Reading an antibody interface on a bacterial glutaredoxin

The target is a glutaredoxin family protein from an Actinomycetes bacterium: MQSITVRLIGKPGCHLCDEANLVIEQVVKSFSNVVVEHRNLSEKTEWESEYGDKIPVIHIDDQEFAYWRVDAGALADELLSRGGLPEASESE

The starting binder is an antibody Fv with a heavy chain (HC) and a light chain (LC): VH: QVQLVESGGGLIQPGGSLRLSCAASGFTISSYYMSWVRQAPGKGLEWVSVIYLSGNTDYADSVKGRFTISRDNSKNTLYLQMNSLRAEDTAVYYCAREHPSGFYFLYWGQGTLVTVSS VL: QSALTQPPSASGSPGQSVTISCTGTSSDIGGNDFVSWYQQHPGKAPKLMIYEVSNRASGVPDRFSGSKSGNTASLTVSGLQAEDEADYYCSSVHASDGLIVFGGGTKLTVL

Predicted structure:
Amino acid sequence: MQSITVRLIGKPGCHLCDEANLVIEQVVKSFSNVVVEHRNLSEKTEWESEYGDKIPVIHIDDQEFAYWRVDAGALADELLSRGGLPEASESE
Amino acid sequence: QVQLVESGGGLIQPGGSLRLSCAASGFTISSYYMSWVRQAPGKGLEWVSVIYLSGNTDYADSVKGRFTISRDNSKNTLYLQMNSLRAEDTAVYYCAREHPSGFYFLYWGQGTLVTVSS
Amino acid sequence: QSALTQPPSASGSPGQSVTISCTGTSSDIGGNDFVSWYQQHPGKAPKLMIYEVSNRASGVPDRFSGSKSGNTASLTVSGLQAEDEADYYCSSVHASDGLIVFGGGTKLTVL
């Protein structure tokens, strides 16, 4: 069973990054196989040149999904389509 | 039903202060981006300020350092504290709710008039 | 300056089509699809008509349509009616800070 990674690429002091993270954390906690990763724009030259002022950028498993803001419903739907496992309602 | 009602507008001298209020009903204001948008008499719309889900804020350059947006979640009310008022701040001030994932205002209040004149 | 430029006025006769332009730069209109249009009748608050370039808000007639090409967004009002006489504002988002900016407005007169 593979986990799905939701990556937020941003920088310190980015208000939109903080807001997007709130949405991502709320959605991701409804799944058992999804992890959140926070990365700095400055970690890669290609991110700086491609994304520049367009942060945060949200990737799902290395694919760009959204930028600036993320829709909670759209994120949940995408995670389901990629094999995200909704939080189990009971345990045995 | 979503409703936004502004109050606190009035006549003030240059250099004065006013606090505008926006009472929200039908939704929880801390779950949305909330903005102030103003319109000078006979002029167009100008975005003024936003408060985000986290409580972070942003301002138009024309008001930065003089205006402070805030909210009181227990009263479900948005505020705009306006200090060092100038004649060019004369406008109708609207409270508006942004869509949670978009950059548009579906819900607006009726506006409250602020007149800055000596 | 990243203000959006609209013609100050536009006019048409009942039943005609009118297009209102909204021109920005690659840092706003040209850089993203967060373009909206608002209608405002005298003494009233703005009403959202179009969001994200071409989506009509709930209850907006399909004679209102939006589009964009390059750095210019357009609102087209077809089948013009007397009640369409109003001010129209576009809005977009600055790429550098993610903040909303409005156009200067267009007064639409129905002849």

The site combines a target helix bearing H15 and E19 with strand residue Y67 and the loop from W68 to D71. At the start, HC CDR-H2 meets the helix, CDR-H3 meets the loop, with a salt bridge from HC E98 to target R69, and the LC gathers around target W68. Numbering is sequential along each chain, and residues without an HC or LC label belong to the target. All structures, and all verdicts on whether binding rises, falls or holds, come from computation rather than measurement.

The first mutant combines HC Y52->W and HC F103->D, and the result is a predicted loss. In the starting design, HC Y52 rests against E19 and HC F103 against W68 and R69. The mutant cannot be placed reliably, so its contacts are unknown. Trading an aromatic ring for a small acid plausibly costs packing, though the bulkier tryptophan may also matter.

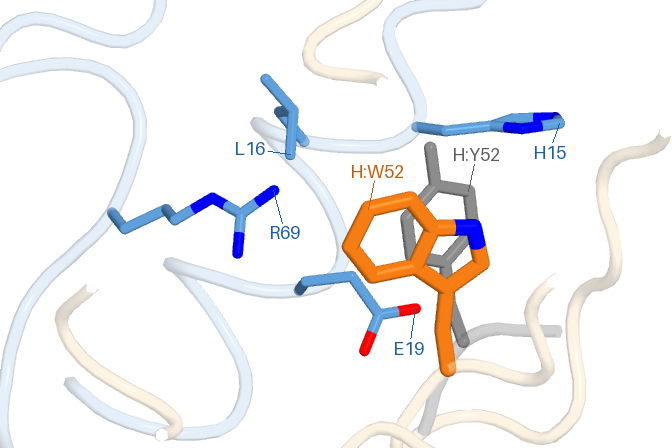
HC Y52->W is shown with target H15, L16, E19 and R69, with the old side chain gray, the new one orange and target residues blue. In every panel, a dashed line is a polar contact in that particular model; a bond that most other predictions lack is treated as absent in the text.

HC Y52->T together with HC S54->N is predicted to impair binding. Both original residues engage E19, the tyrosine by packing and the serine through backbone and side-chain hydrogen bonds. No dependable pose emerges. Threonine offers less surface and asparagine shifts the hydrogen-bonding group, so either could disturb this arrangement.

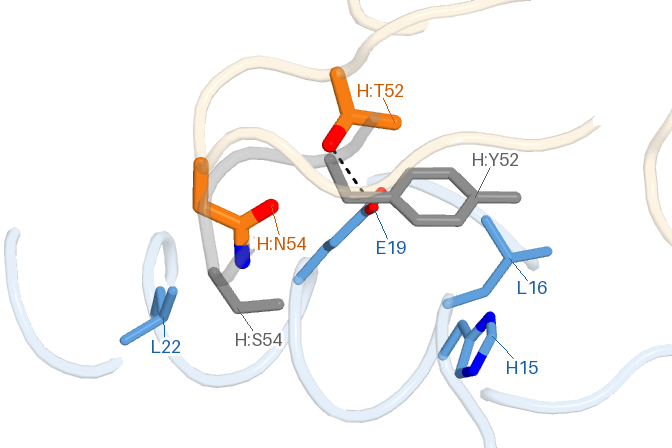
HC S54->N and HC Y52->T are shown with target H15, L16, E19 and L22.

Pairing HC P100->L with LC G98->F gives a predicted gain. The glycine in CDR-L3 only grazes L16, whereas phenylalanine lies against both L16 and W68, a natural setting for a hydrophobic ring. In CDR-H3, the proline brushes R69, while leucine lightly touches V23 and R69 through A72. HC H99 gains packing and a hydrogen bond with D71, and HC S101 now leans on R69. Packing is lost between HC Y33 and E19, HC N56 and H15, and LC V93 and W68. The credit cannot be divided, and the mutant becomes the current lead with both changes.

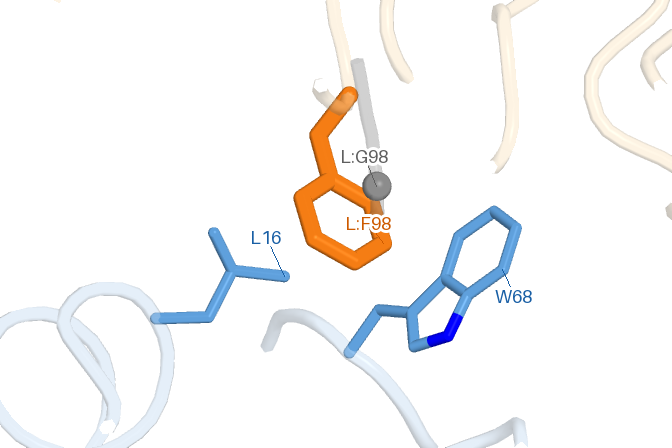
LC G98->F is shown with target L16 and W68.

With HC Y33->F and HC S54->D, the calculation predicts a large loss. In the current lead, HC Y33 of CDR-H1 lies against R69, and HC S54 hydrogen-bonds to E19. The mutant has no trustworthy pose. Aspartate beside E19 would bring two negative charges together, a likely penalty, but the missing tyrosine hydroxyl could contribute too.

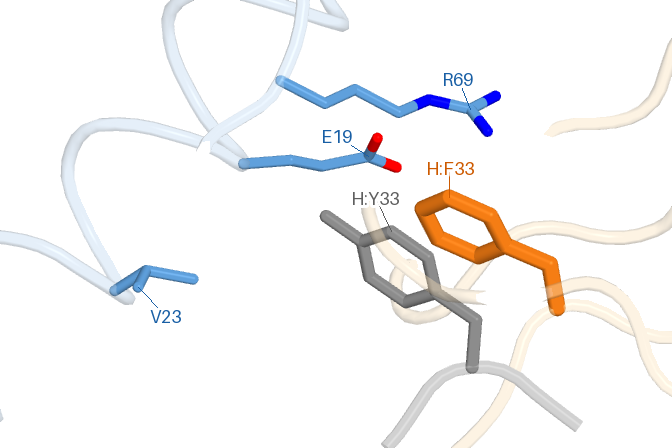
HC Y33->F is shown with target E19, V23 and R69.

The combination of HC Y33->V and HC Y52->K is disfavored by the calculation. The binder adopts a different pose, in which valine just reaches K29 and lysine forms a salt bridge with E25. The new ion pair apparently does not make up for losing the tyrosines that sat on R69 and E19.

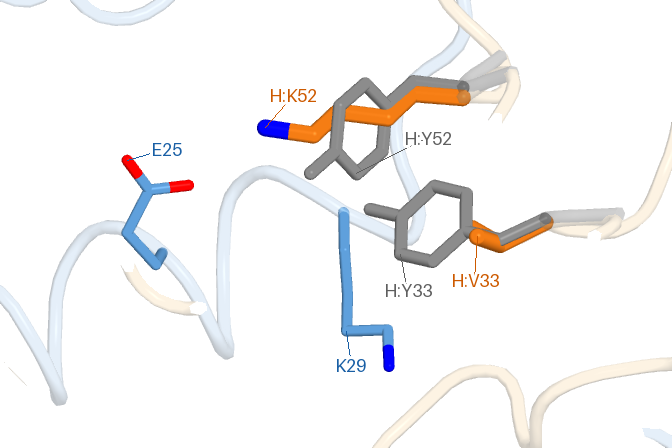
HC Y52->K and HC Y33->V are shown with target E25 and K29, with the old binder laid onto the new pose.

HC S101->D with LC D33->S is predicted to diminish binding sharply. HC S101 nestles against R69, V70 and D71, while LC D33 only skims Y67. The mutant's placement is too uncertain to read. An acid might seem to suit R69, but it would also sit by D71, which may explain the loss.

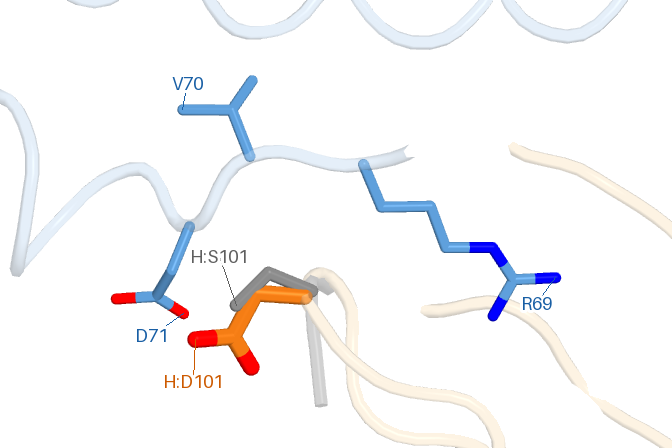
HC S101->D is shown with target R69, V70 and D71.

Next come HC Y52->I and LC F98->M, for a large predicted loss. These remove the ring on E19 and the ring on L16 and W68, and no credible pose remains. Both replacements are hydrophobic, which suggests that shape matters in at least one of these places.

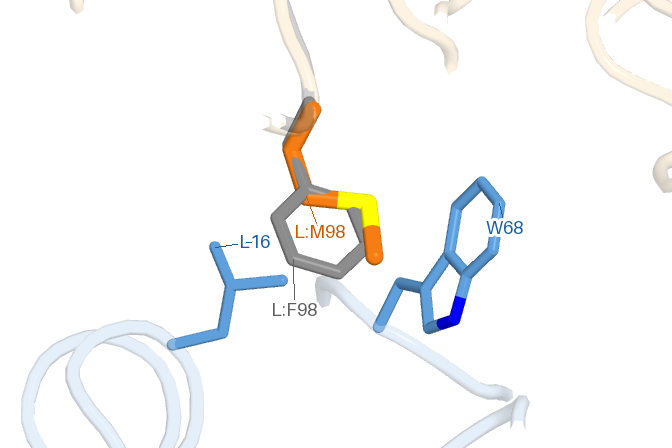
LC F98->M is shown with target L16 and W68.

On its own, HC L100->I is strongly disfavored by the calculation. Leucine's light contacts spread over V23 and R69 through A72, whereas isoleucine packs only on D71. The two are isomers, but isoleucine branches next to the backbone, which may alter the loop or keep it from reaching V23.

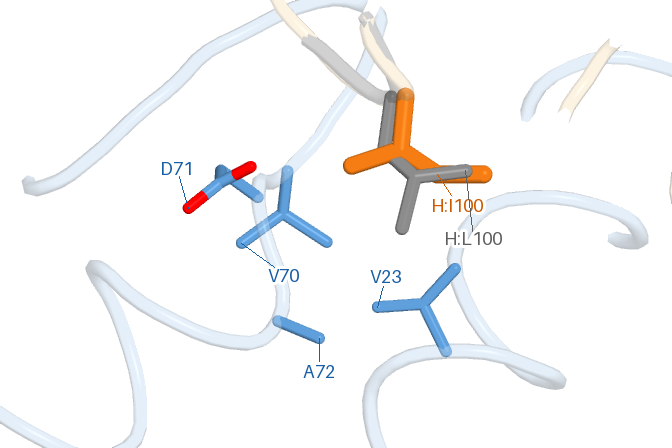
HC L100->I is shown with target V23, V70, D71 and A72.

The single change LC N32->H, in CDR-L1, is predicted to improve binding. Both residues pack on W68, and HC H99 loses a backbone hydrogen bond to R69, so the contacts alone do not explain the result. The flat imidazole may fit tryptophan better than an amide does. This mutant is now the current lead.

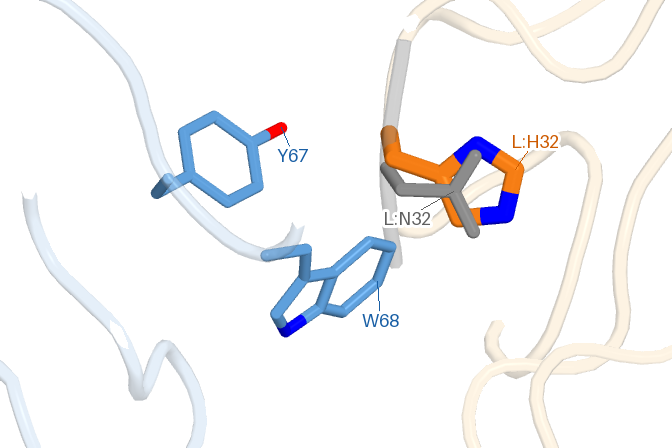
LC N32->H is shown with target Y67 and W68.

HC S31->T plus HC S101->A is predicted to boost binding. Threonine in CDR-H1 brushes Q26, where serine had no lasting contact. Alanine keeps the packing on R69, V70 and D71, so the hydroxyl seems dispensable there, and dropping it may avoid burying a polar group. Both changes pass into the current lead.

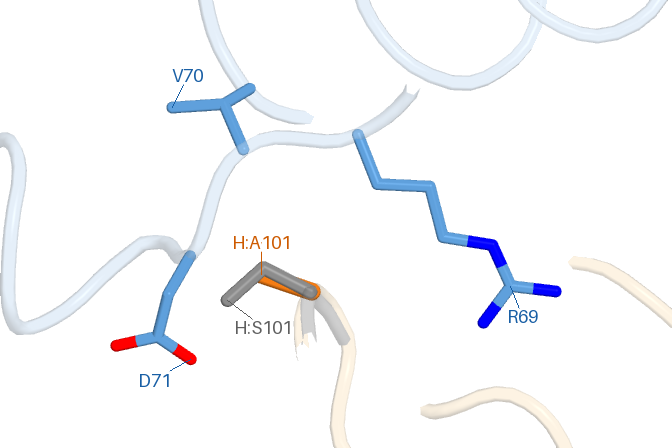
HC S101->A is shown with target R69, V70 and D71.

HC N56->D with LC A95->R leaves predicted binding about the same. Arginine retains alanine's packing on W68 and adds a salt bridge and a hydrogen bond to the backbone of D53. However, aspartate puts a negative charge near E19, where asparagine lightly touched H15 and E19. The effects may cancel, and neither change is kept.

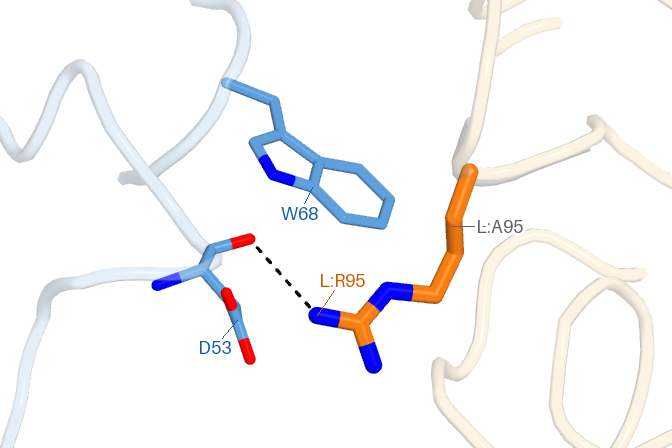
LC A95->R is shown with target D53 and W68.

A large predicted loss follows HC L53->V and HC L100->P. In the current lead, HC L53 packs on L22 and V23, and HC L100 on V23. The shorter valine keeps only the backbone hydrogen bond to E19, and proline merely grazes R69. HC H99 exchanges its hold on D71 for a backbone hydrogen bond to R69, and HC A101 stops packing on R69. Uncovering the helix's hydrophobic patch is a likely cause.

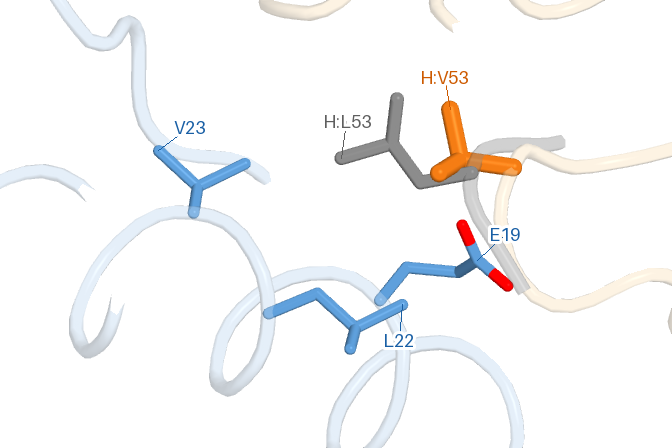
HC L53->V is shown with target E19, L22 and V23.

For HC T31->S and LC F34->R, the calculation finds essentially no difference. The light touch on Q26 disappears, and arginine replaces phenylalanine's packing on Y67 and W68 with a hydrogen bond to the Y67 backbone. A polar contact may be able to substitute for packing here. The current lead stands.

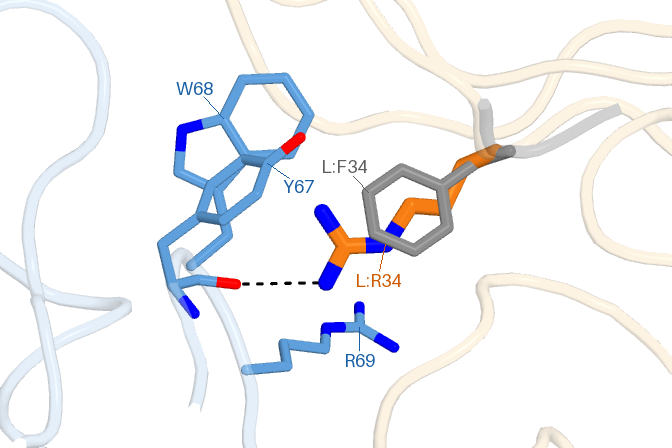
LC F34->R is shown with target Y67, W68 and R69.

HC L53->F alongside LC F98->I is predicted to impair binding severely. Each new residue keeps its predecessor's partners: E19, L22 and V23 for the first, L16 and W68 for the second. HC Y33 loses packing on E19, while HC N56 gains a hydrogen bond to E19 and HC H99 a backbone one to R69. These contacts do not account for so large a drop, and poorer shape matching is one possibility.

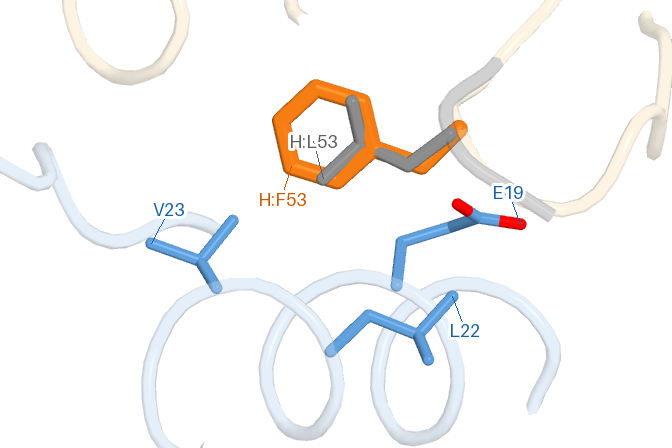
HC L53->F is shown with target E19, L22 and V23.

LC F34->L with LC F98->K brings a predicted loss. Leucine keeps W68 but gives up Y67. Lysine still lies on L16 and W68, and HC H99 gains a backbone hydrogen bond to R69. A flexible, charged chain probably suits that hydrophobic surface less well than a ring, although the smaller leucine may share the blame.

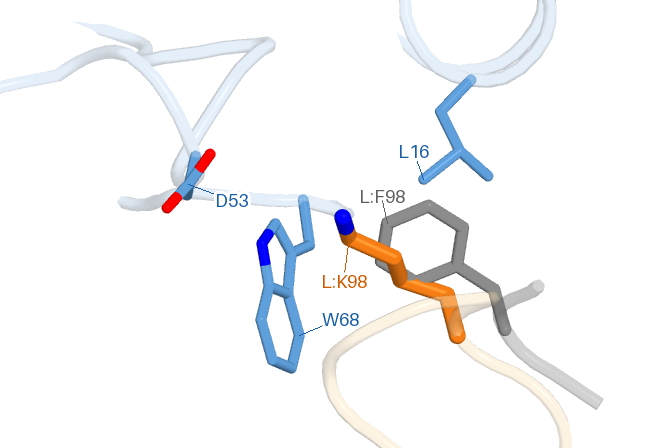
LC F98->K is shown with target L16, D53 and W68.

The best design overall carries HC S31->T, HC P100->L, HC S101->A, LC N32->H and LC G98->F. It shows a large predicted gain over the start, with an interface modelled at moderate confidence.

Its sequence is: VH: QVQLVESGGGLIQPGGSLRLSCAASGFTISTYYMSWVRQAPGKGLEWVSVIYLSGNTDYADSVKGRFTISRDNSKNTLYLQMNSLRAEDTAVYYCAREHLAGFYFLYWGQGTLVTVSS VL: QSALTQPPSASGSPGQSVTISCTGTSSDIGGHDFVSWYQQHPGKAPKLMIYEVSNRASGVPDRFSGSKSGNTASLTVSGLQAEDEADYYCSSVHASDFLIVFGGGTKLTVL

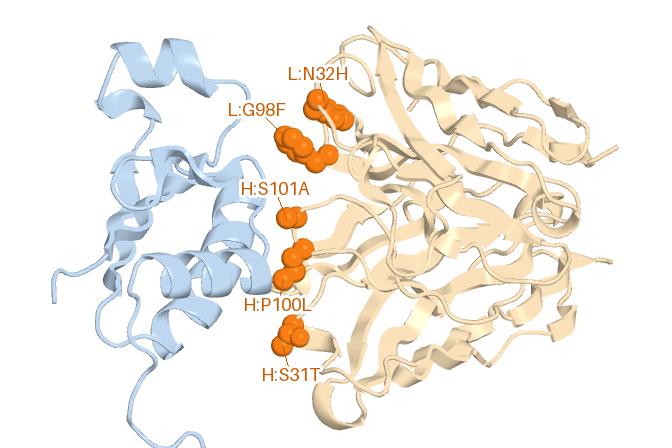
The whole final complex is shown with the target pale blue, the binder pale orange and the side chains that differ from the start as orange spheres.

On this target, the predictions favor rings around W68: LC H32, LC F98 reaching across to L16, and HC F103 shared with R69. LC F34 also covers Y67, though arginine appears tolerable there. On the helix, they favor leucines at HC 53 and HC 100 over the L22 and V23 patch, with E19 held by HC Y33, HC Y52 and hydrogen bonds from HC S54 and the HC L53 backbone. Along the loop, the favored design has HC E98 paired with R69, HC H99 hydrogen-bonded to D71, and a small nonpolar residue at HC 101.

The predictions argue against acids at HC 54 and HC 101, close to E19 and D71, and against replacing HC Y33, HC Y52, HC L53 or LC F98, although all of that evidence comes from paired changes. The clearest single warning is isoleucine at HC 100, where even an isomer of leucine is strongly disfavored.